Side-chain replacements in a minibinder against a bacterial Nudix hydrolase domain

Our target is a bacterial Nudix hydrolase domain-containing protein, with this sequence: MKDAHTGKERTNYESAPYVGTAIIHKGLILLAKRILVCPKTGEKVKFGGYWSIFCGAVEENESHYLAAHREVLEETGFNLDKSRFEHIGRIRDIRIYIYELDEIMFPELDYEHTESGWFKIEDMHVSPSPVDQEIAKKIQLYCAGVI

We start from this 94-residue minibinder: MTEKEKKLKKKLEKLDEKLKEVIKEARKVEEYLEDEELSDQAHEVREDIFYLIEGLEKGEVSEEEVEEFLKDPEPKEILEKLKEAVKKAKKKAQ

Structure prediction before any mutation:
Amino acid sequence: MKDAHTGKERTNYESAPYVGTAIIHKGLILLAKRILVCPKTGEKVKFGGYWSIFCGAVEENESHYLAAHREVLEETGFNLDKSRFEHIGRIRDIRIYIYELDEIMFPELDYEHTESGWFKIEDMHVSPSPVDQEIAKKIQLYCAGVI
Amino acid sequence: MTEKEKKLKKKLEKLDEKLKEVIKEARKVEEYLEDEELSDQAHEVREDIFYLIEGLEKGEVSEEEVEEFLKDPEPKEILEKLKEAVKKAKKKAQ
């Protein structure tokens, strides 16, 4: 298969506007279900009701790993060790981190998510969006030691 | 796999090992890296290598395709640029 020209372009040189963090423990990943309707705007959330990792926008003058830490703290209540956020690459506009917990923990979710759960990484189900599917695959490959 | 395919796979694996090592060092000094996109690109090169090796093993990638990848200066340029960025970041960290 020779023609992957559009899929083989390097990540552009612009800084990623978003981060996402996969929180794992051994062969399990923590996912949270997105709300269906935003209580602040009354609008339907894109891919509401689907499981996801913890994502958010990078703030002005904020480094990506600090954004990842802040978003995890805001969305789960976990105040994790900043030095243990591992960058594993980028999908489109989202820089991806993994954090391995020493033990299973259960988050105190903010308003953006309705419930959480620990799932087998190989069985993780996310939204049908191409971005979410690519992120899930990257996480699976990384955790298998392939990348 | 043929003997030539095995040799090409080893060349890919050697390049991948170098990328893994520099990425590991980059993670240690991420706070001080000036060009975060280089590590993103290094991860992309590692993924390219994974799919080339998998394709060789499955007969879905030709020896010529791997040779073209290894001749392309970009993967090694990304590796060397990231090494330099890590060196600069380590100086900032001290």

Every structure and every effect on binding that we discuss is a computed prediction, and none has been measured.

Let's begin with S39T, in the binder's second helix. For this mutant, we'd expect binding to be far weaker than that of the parent, meaning the best design so far. The serine hydrogen bonds to the target's H87 and R95, whereas with threonine the binder can't be placed reliably. Branching so near the backbone may be awkward here, but we have no contacts to confirm that. We keep the serine.

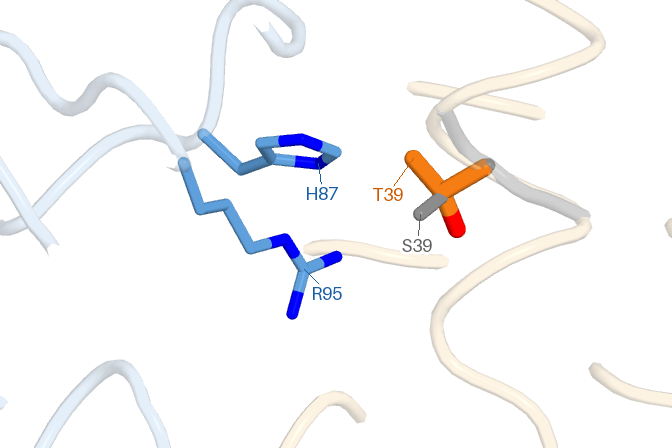
S39T laid onto the parent's pose, with the old side chain in gray, the new one in orange, and target residues H87 and R95 in blue. Dashes in these pictures mark polar contacts in a single prediction; only those that persist from model to model count as bonds in the text.

The mutant with R27N and E30L, both in the first helix, is predicted to bind more strongly than the parent. Asparagine gives up a salt bridge to the target's E86, but still touches it and keeps a hydrogen bond to the H87 backbone. Leucine trades polar bonds to the target's R95 and Y97 for a seat against Y65, H87 and Y97. Those rings plausibly suit a nonpolar partner, though we can't divide the credit. Both replacements go forward.

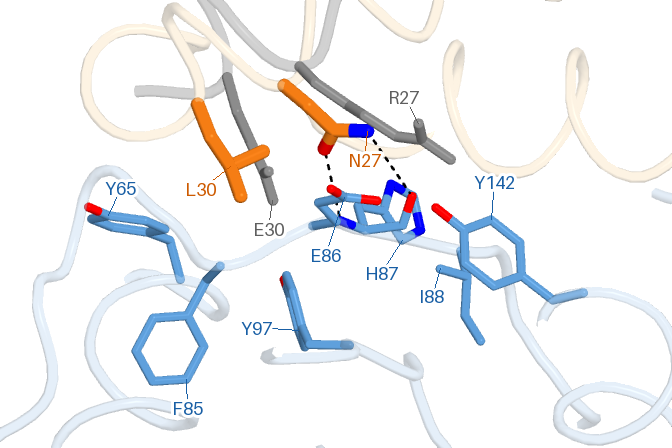
R27N and E30L beside target residues Y65, E86, H87 and Y97.

Now we examine binding for S39K, E47L and D48M, all in the second helix, and the predicted result is a large loss. The binder's E47 and D48 had formed salt bridges with the target's K138 and R10, respectively. Both bridges disappear, and all three new side chains merely graze the target, so little seems to come back in return.

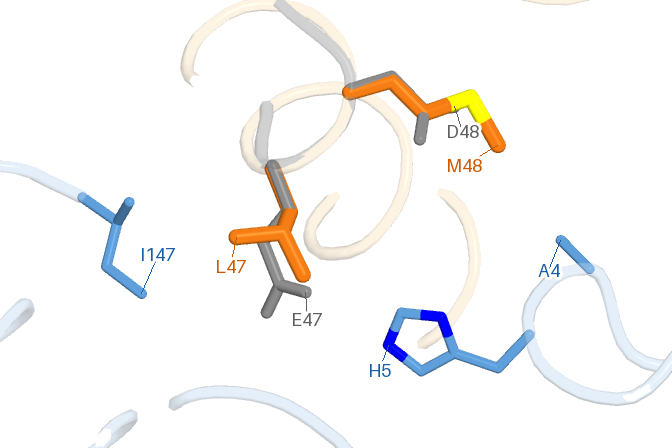
E47L and D48M near target residues A4, H5 and I147, with the parent laid onto the new pose.

For E37H with E44R, in the same helix, we'd expect binding to be much weaker than the parent's. Binder position 37 makes only glancing contact either way. At 44, glutamate rested against the target's R10, while arginine finds a salt bridge with D3 but brings its positive charge close to R10. Repulsion could contribute, though this pair doesn't isolate it.

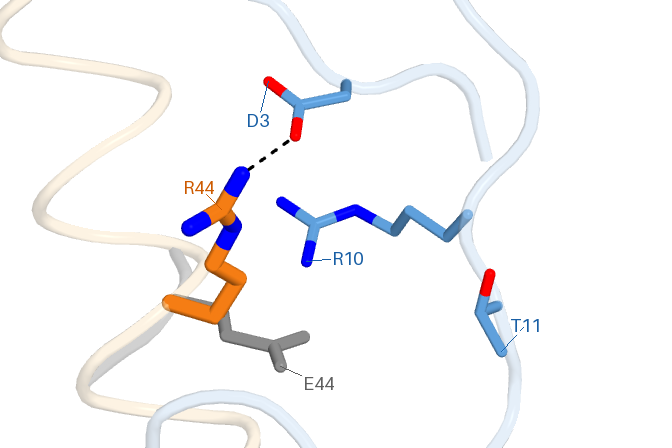
E44R with target residues D3, R10 and T11.

The mutant carrying F50M and Y51E, farther along that helix, is expected to bind far more weakly than the parent. Phenylalanine lay against the target's V146 and I147, and methionine keeps only I147. Binder position 51 exchanges contact with the target's H5 for a salt bridge to K8. The binder also shifts, and its E47 leaves the target's I147, which suggests a poorer hold on this hydrophobic tail.

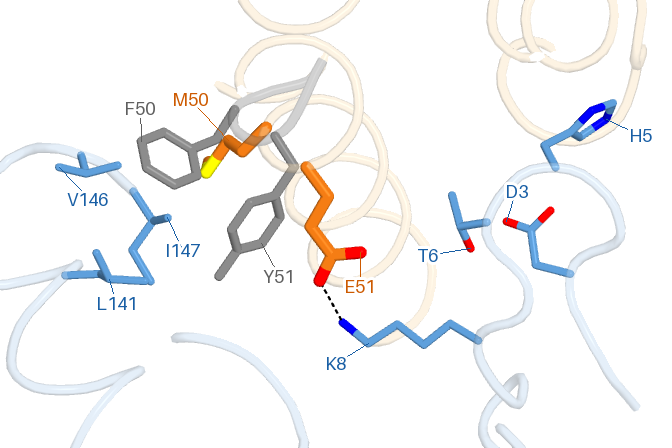
F50M and Y51E among target residues H5, K8, L141, V146 and I147.

We turn to S39L, on its own, and the computed result is a gain in binding over the parent. In this parent, the binder's S39 has already lost its hydrogen bonds and simply rests on the target's H87. Leucine rests there too, probably filling the space better, while the binder's E36 gains contact with H87 and its H43 gains a hydrogen bond to it. This becomes the parent.

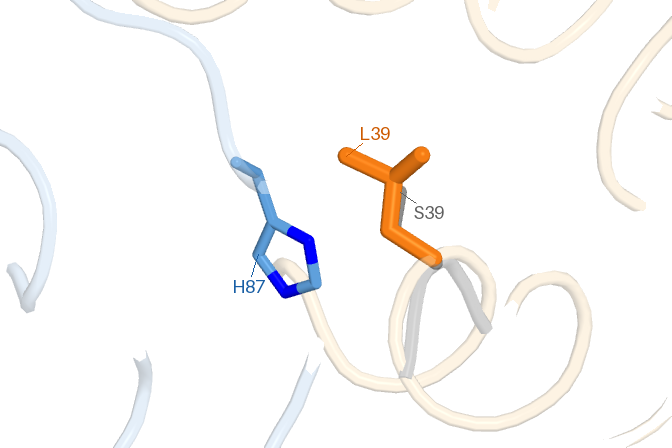
S39L against the target's H87.

For E37H and E44R on this new parent, we'd expect binding to be far weaker. Both glutamates now touch the target's Y13, and the one at 44 hydrogen bonds to it. The mutant has no trustworthy placement, so we know what is removed but can't say which removal matters.

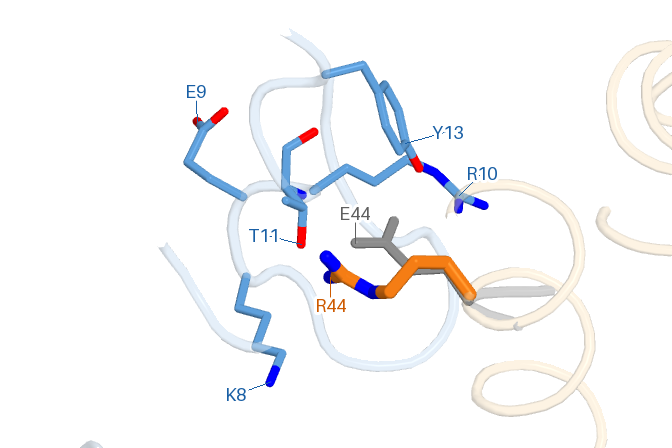
E44R laid onto the parent's pose, near target residues R10, T11 and Y13.

The E44S and Y51A mutant is predicted to show weaker binding than the parent. Serine hydrogen bonds to the target's R10 and Y13, but lacks glutamate's packing against Y13. Binder position 51 had no lasting contact, and alanine only brushes the target's H5. The lost packing may matter, though the contacts offer no clear explanation.

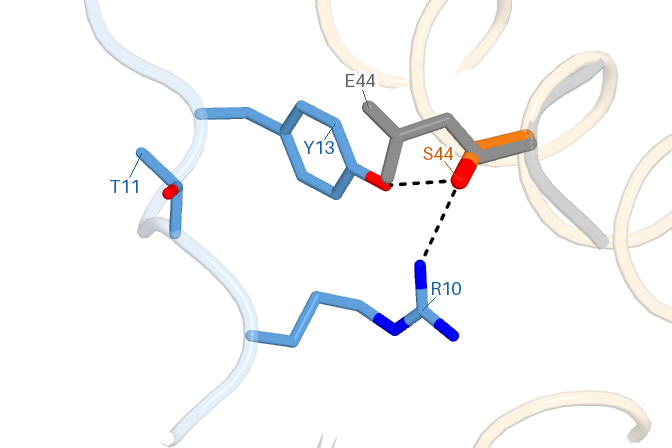
E44S with target residues R10, T11 and Y13.

Next we examine N27R and L30E, which restore the starting residues, together with H43V in the second helix. The prediction is a large loss of binding. Arginine recovers its salt bridge to the target's E86, and glutamate hydrogen bonds to H87 and Y97 but lacks leucine's contact with Y65. Histidine had hydrogen bonded to the target's H87 side chain and to the backbone of H87 and I88, whereas valine just leans on I88, G89 and I147. Both the reversal and the missing bonds could be responsible.

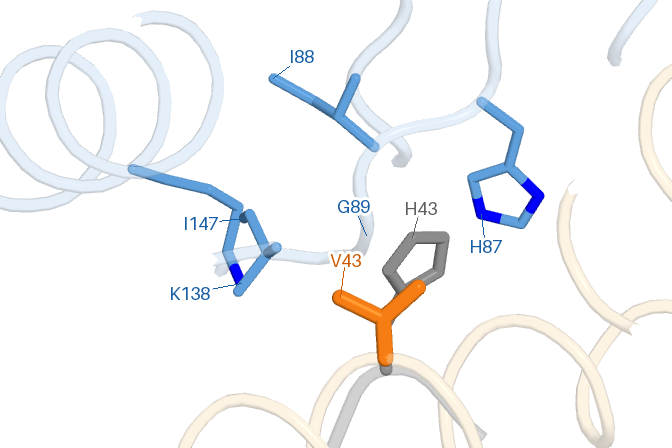
H43V beside target residues H87, I88, G89 and I147.

For E44R, R46V and E47Y, all in the second helix, we'd expect binding to be stronger than the parent's. Valine maintains contact with the target's I147. Tyrosine gives up the salt bridge to the target's K138 and covers L141 as well as I147. The binder's K20 and F50 also gain contact with that patch. Arginine at 44 loses the target's Y13 and sits near the like charge of R10, so better hydrophobic coverage is the likelier explanation, although no replacement is isolated. All three enter the parent.

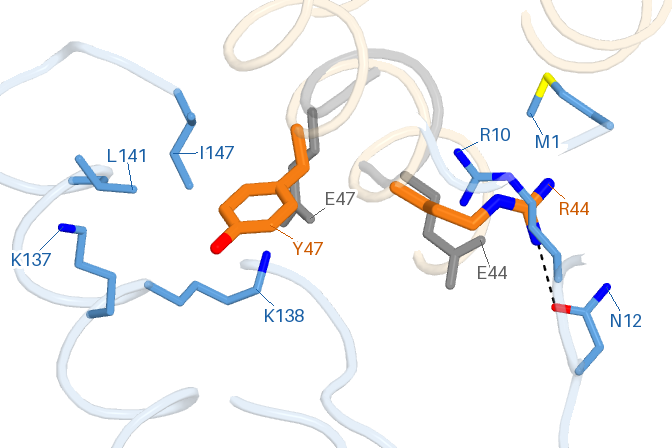
E44R and E47Y with target residues R10, K138, L141 and I147.

The mutant with K20W in the first helix and E74V in the fourth is expected to bind much more weakly than the parent. Lysine touched the target's I147 and hydrogen bonded to the V146 backbone. Tryptophan lies against Y142 and I147 without that bond, and the binder shifts. Binder position 74 has no persistent contact before or after, so suspicion falls on the bulky tryptophan, without proof.

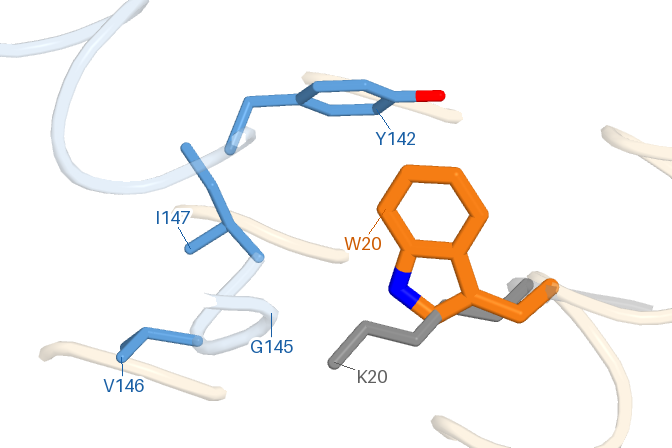
K20W near target residues Y142, G145, V146 and I147.

Consider E36L, in the loop between the first two helices, where the computed outcome is a large drop in binding. Glutamate fitted against the target's H87, R95 and Y97, hydrogen bonding to Y97 and to the Y65 backbone. Leucine touches H64 and R95 but can make neither bond. Because this replacement comes alone, we can reasonably infer that the site favors a hydrogen bond acceptor.

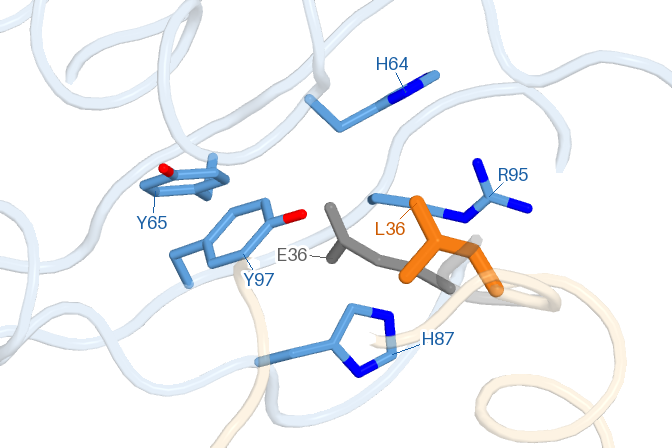
E36L among target residues H64, Y65, H87, R95 and Y97.

For H43L, we'd expect binding to be weaker than the parent's. Leucine still covers the target's H87, I88 and G89, and even reaches I147, but histidine's hydrogen bonds are gone. Elsewhere, the binder's E36 and E37 gain salt bridges, while its E36 and F50 lose other contacts. The target's strand apparently prefers a partner for its backbone polar groups to hydrophobic cover alone.

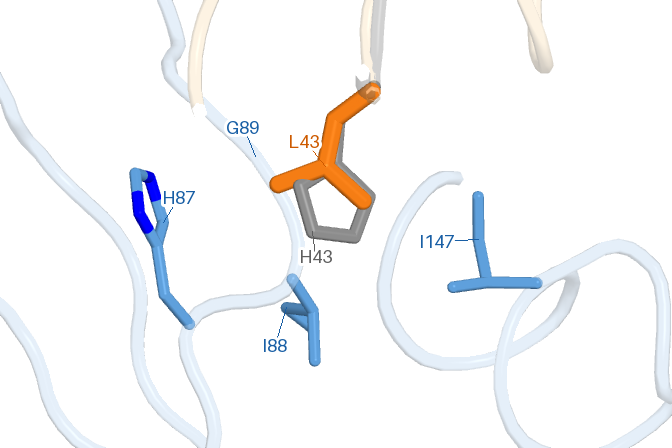
H43L against target residues H87, I88, G89 and I147.

The D40Y and V46Y mutant, altered in the second helix, is predicted to bind far more weakly than the parent. Aspartate formed salt bridges with the target's R90 and R95 and a hydrogen bond with H87, while valine touched I147. With the two tyrosines, no dependable arrangement emerges. Lost charge pairing and added bulk are both plausible causes.

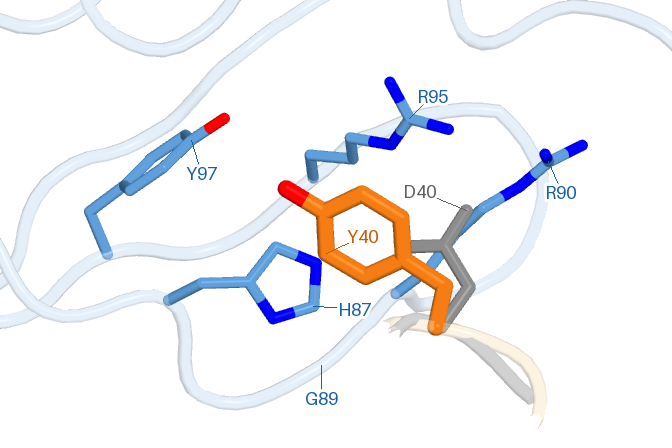
D40Y laid onto the parent's pose, beside target residues H87, R90 and R95.

When we examine N27K with L39F, the predicted result is a large loss of binding. In the parent, both positions engage the target's H87, asparagine through a backbone hydrogen bond and leucine through packing. The mutant can't be positioned with confidence, so crowding around that histidine is only a guess.

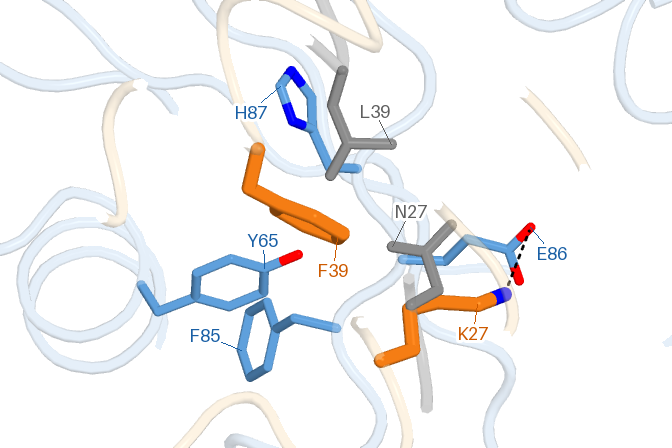
N27K and L39F with target residues Y65, F85, E86 and H87.

For E37Y with L39F, we'd expect binding to fall far below the parent's. Tyrosine, like the glutamate before it, only skims the target, and phenylalanine keeps leucine's contact with the target's H87. However, the binder's E36 loses its packing against the target's H87 and Y97, while gaining a salt bridge to R95. Perhaps one of the new rings disturbs the neighboring binder loop.

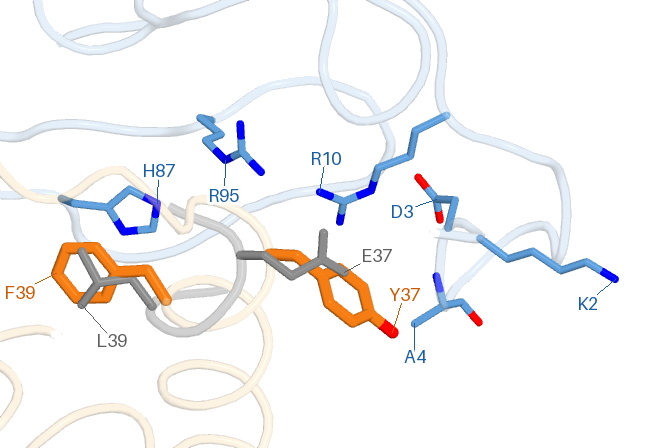
E37Y and L39F near target residues H87 and R95, with the parent laid onto the new pose.

The H43I and R44H mutant is expected to show much weaker binding than the parent. Histidine at 44 relieves the like-charge pairing and touches the target's R10 and R90. Isoleucine covers the target's strand without hydrogen bonding to it, just as valine and leucine did. The binder's D40 also loses its salt bridge to the target's R95. These losses seem to outweigh the new bridges that the binder's E36 and E37 make to that arginine.

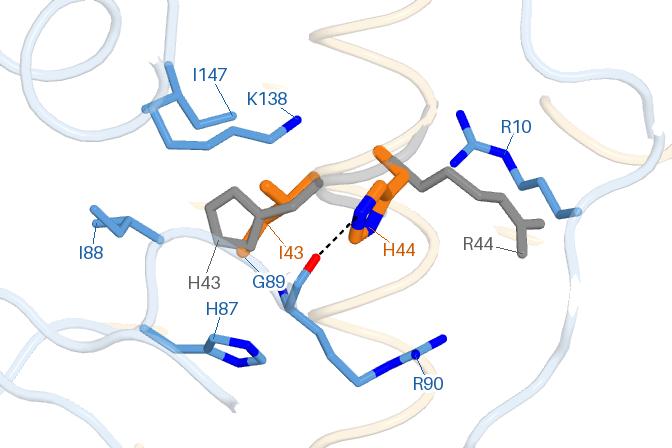
H43I and R44H with target residues R10, H87, I88, G89 and R90.

We now take N27K by itself, and the computed result is a large loss of binding relative to the parent. Asparagine sat against the target's E86 and hydrogen bonded to the H87 backbone. Lysine might look like a natural partner for E86, yet no reliable complex is predicted. Since both asparagine and arginine make the backbone bond, its geometry may matter more than charge.

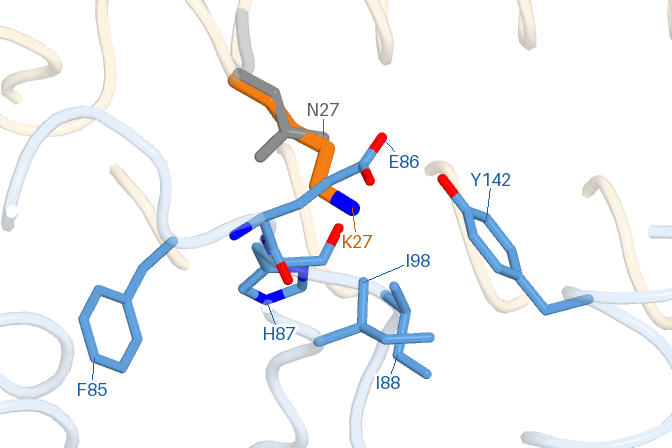
N27K laid onto the parent's pose, near target residues F85, E86, H87 and I88.

So the best design overall carries R27N, E30L, S39L, E44R, R46V and E47Y. It is predicted to bind far better than the starting design, with a confidently modelled interface. Here is its sequence: MTEKEKKLKKKLEKLDEKLKEVIKEANKVLEYLEDEELLDQAHRVVYDIFYLIEGLEKGEVSEEEVEEFLKDPEPKEILEKLKEAVKKAKKKAQ

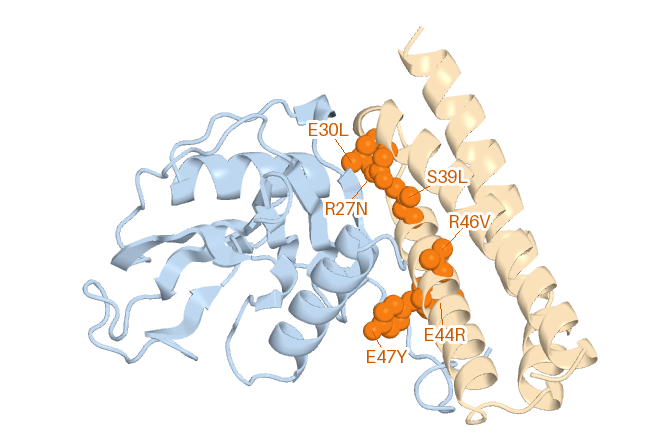
The whole final complex, with the target in pale blue, the binder in pale orange, and side chains that differ from the start as orange spheres.

What, then, does this target want from a binder? Around its H87 strand, the predictions favor well-placed polar groups: binder N27 and H43 to hydrogen bond to the backbone, binder D40 to pair with the target's R90 and R95, and binder E36 to accept hydrogen bonds from the target's Y97 and Y65 backbone.

Alongside those, they favor hydrophobic cover. Leucines at binder positions 30 and 39 rest on the target's H87, with the first also reaching Y65 and Y97. The binder's V46, Y47 and F50 together cover the target's L141, V146 and I147, while the binder's K20 bonds to the backbone there. Several of these positions were changed only in combination, so their individual roles are less certain.

Within the binder, the predictions argue most directly against lysine at 27, leucine at 36, threonine at 39 and an aliphatic side chain at 43. More tentatively, they discourage aromatic rings at 20, 37, 39 and 40. And they caution us against chasing salt bridges, since the favored design gives several up while preserving its hydrogen bonds to the target's strand backbone.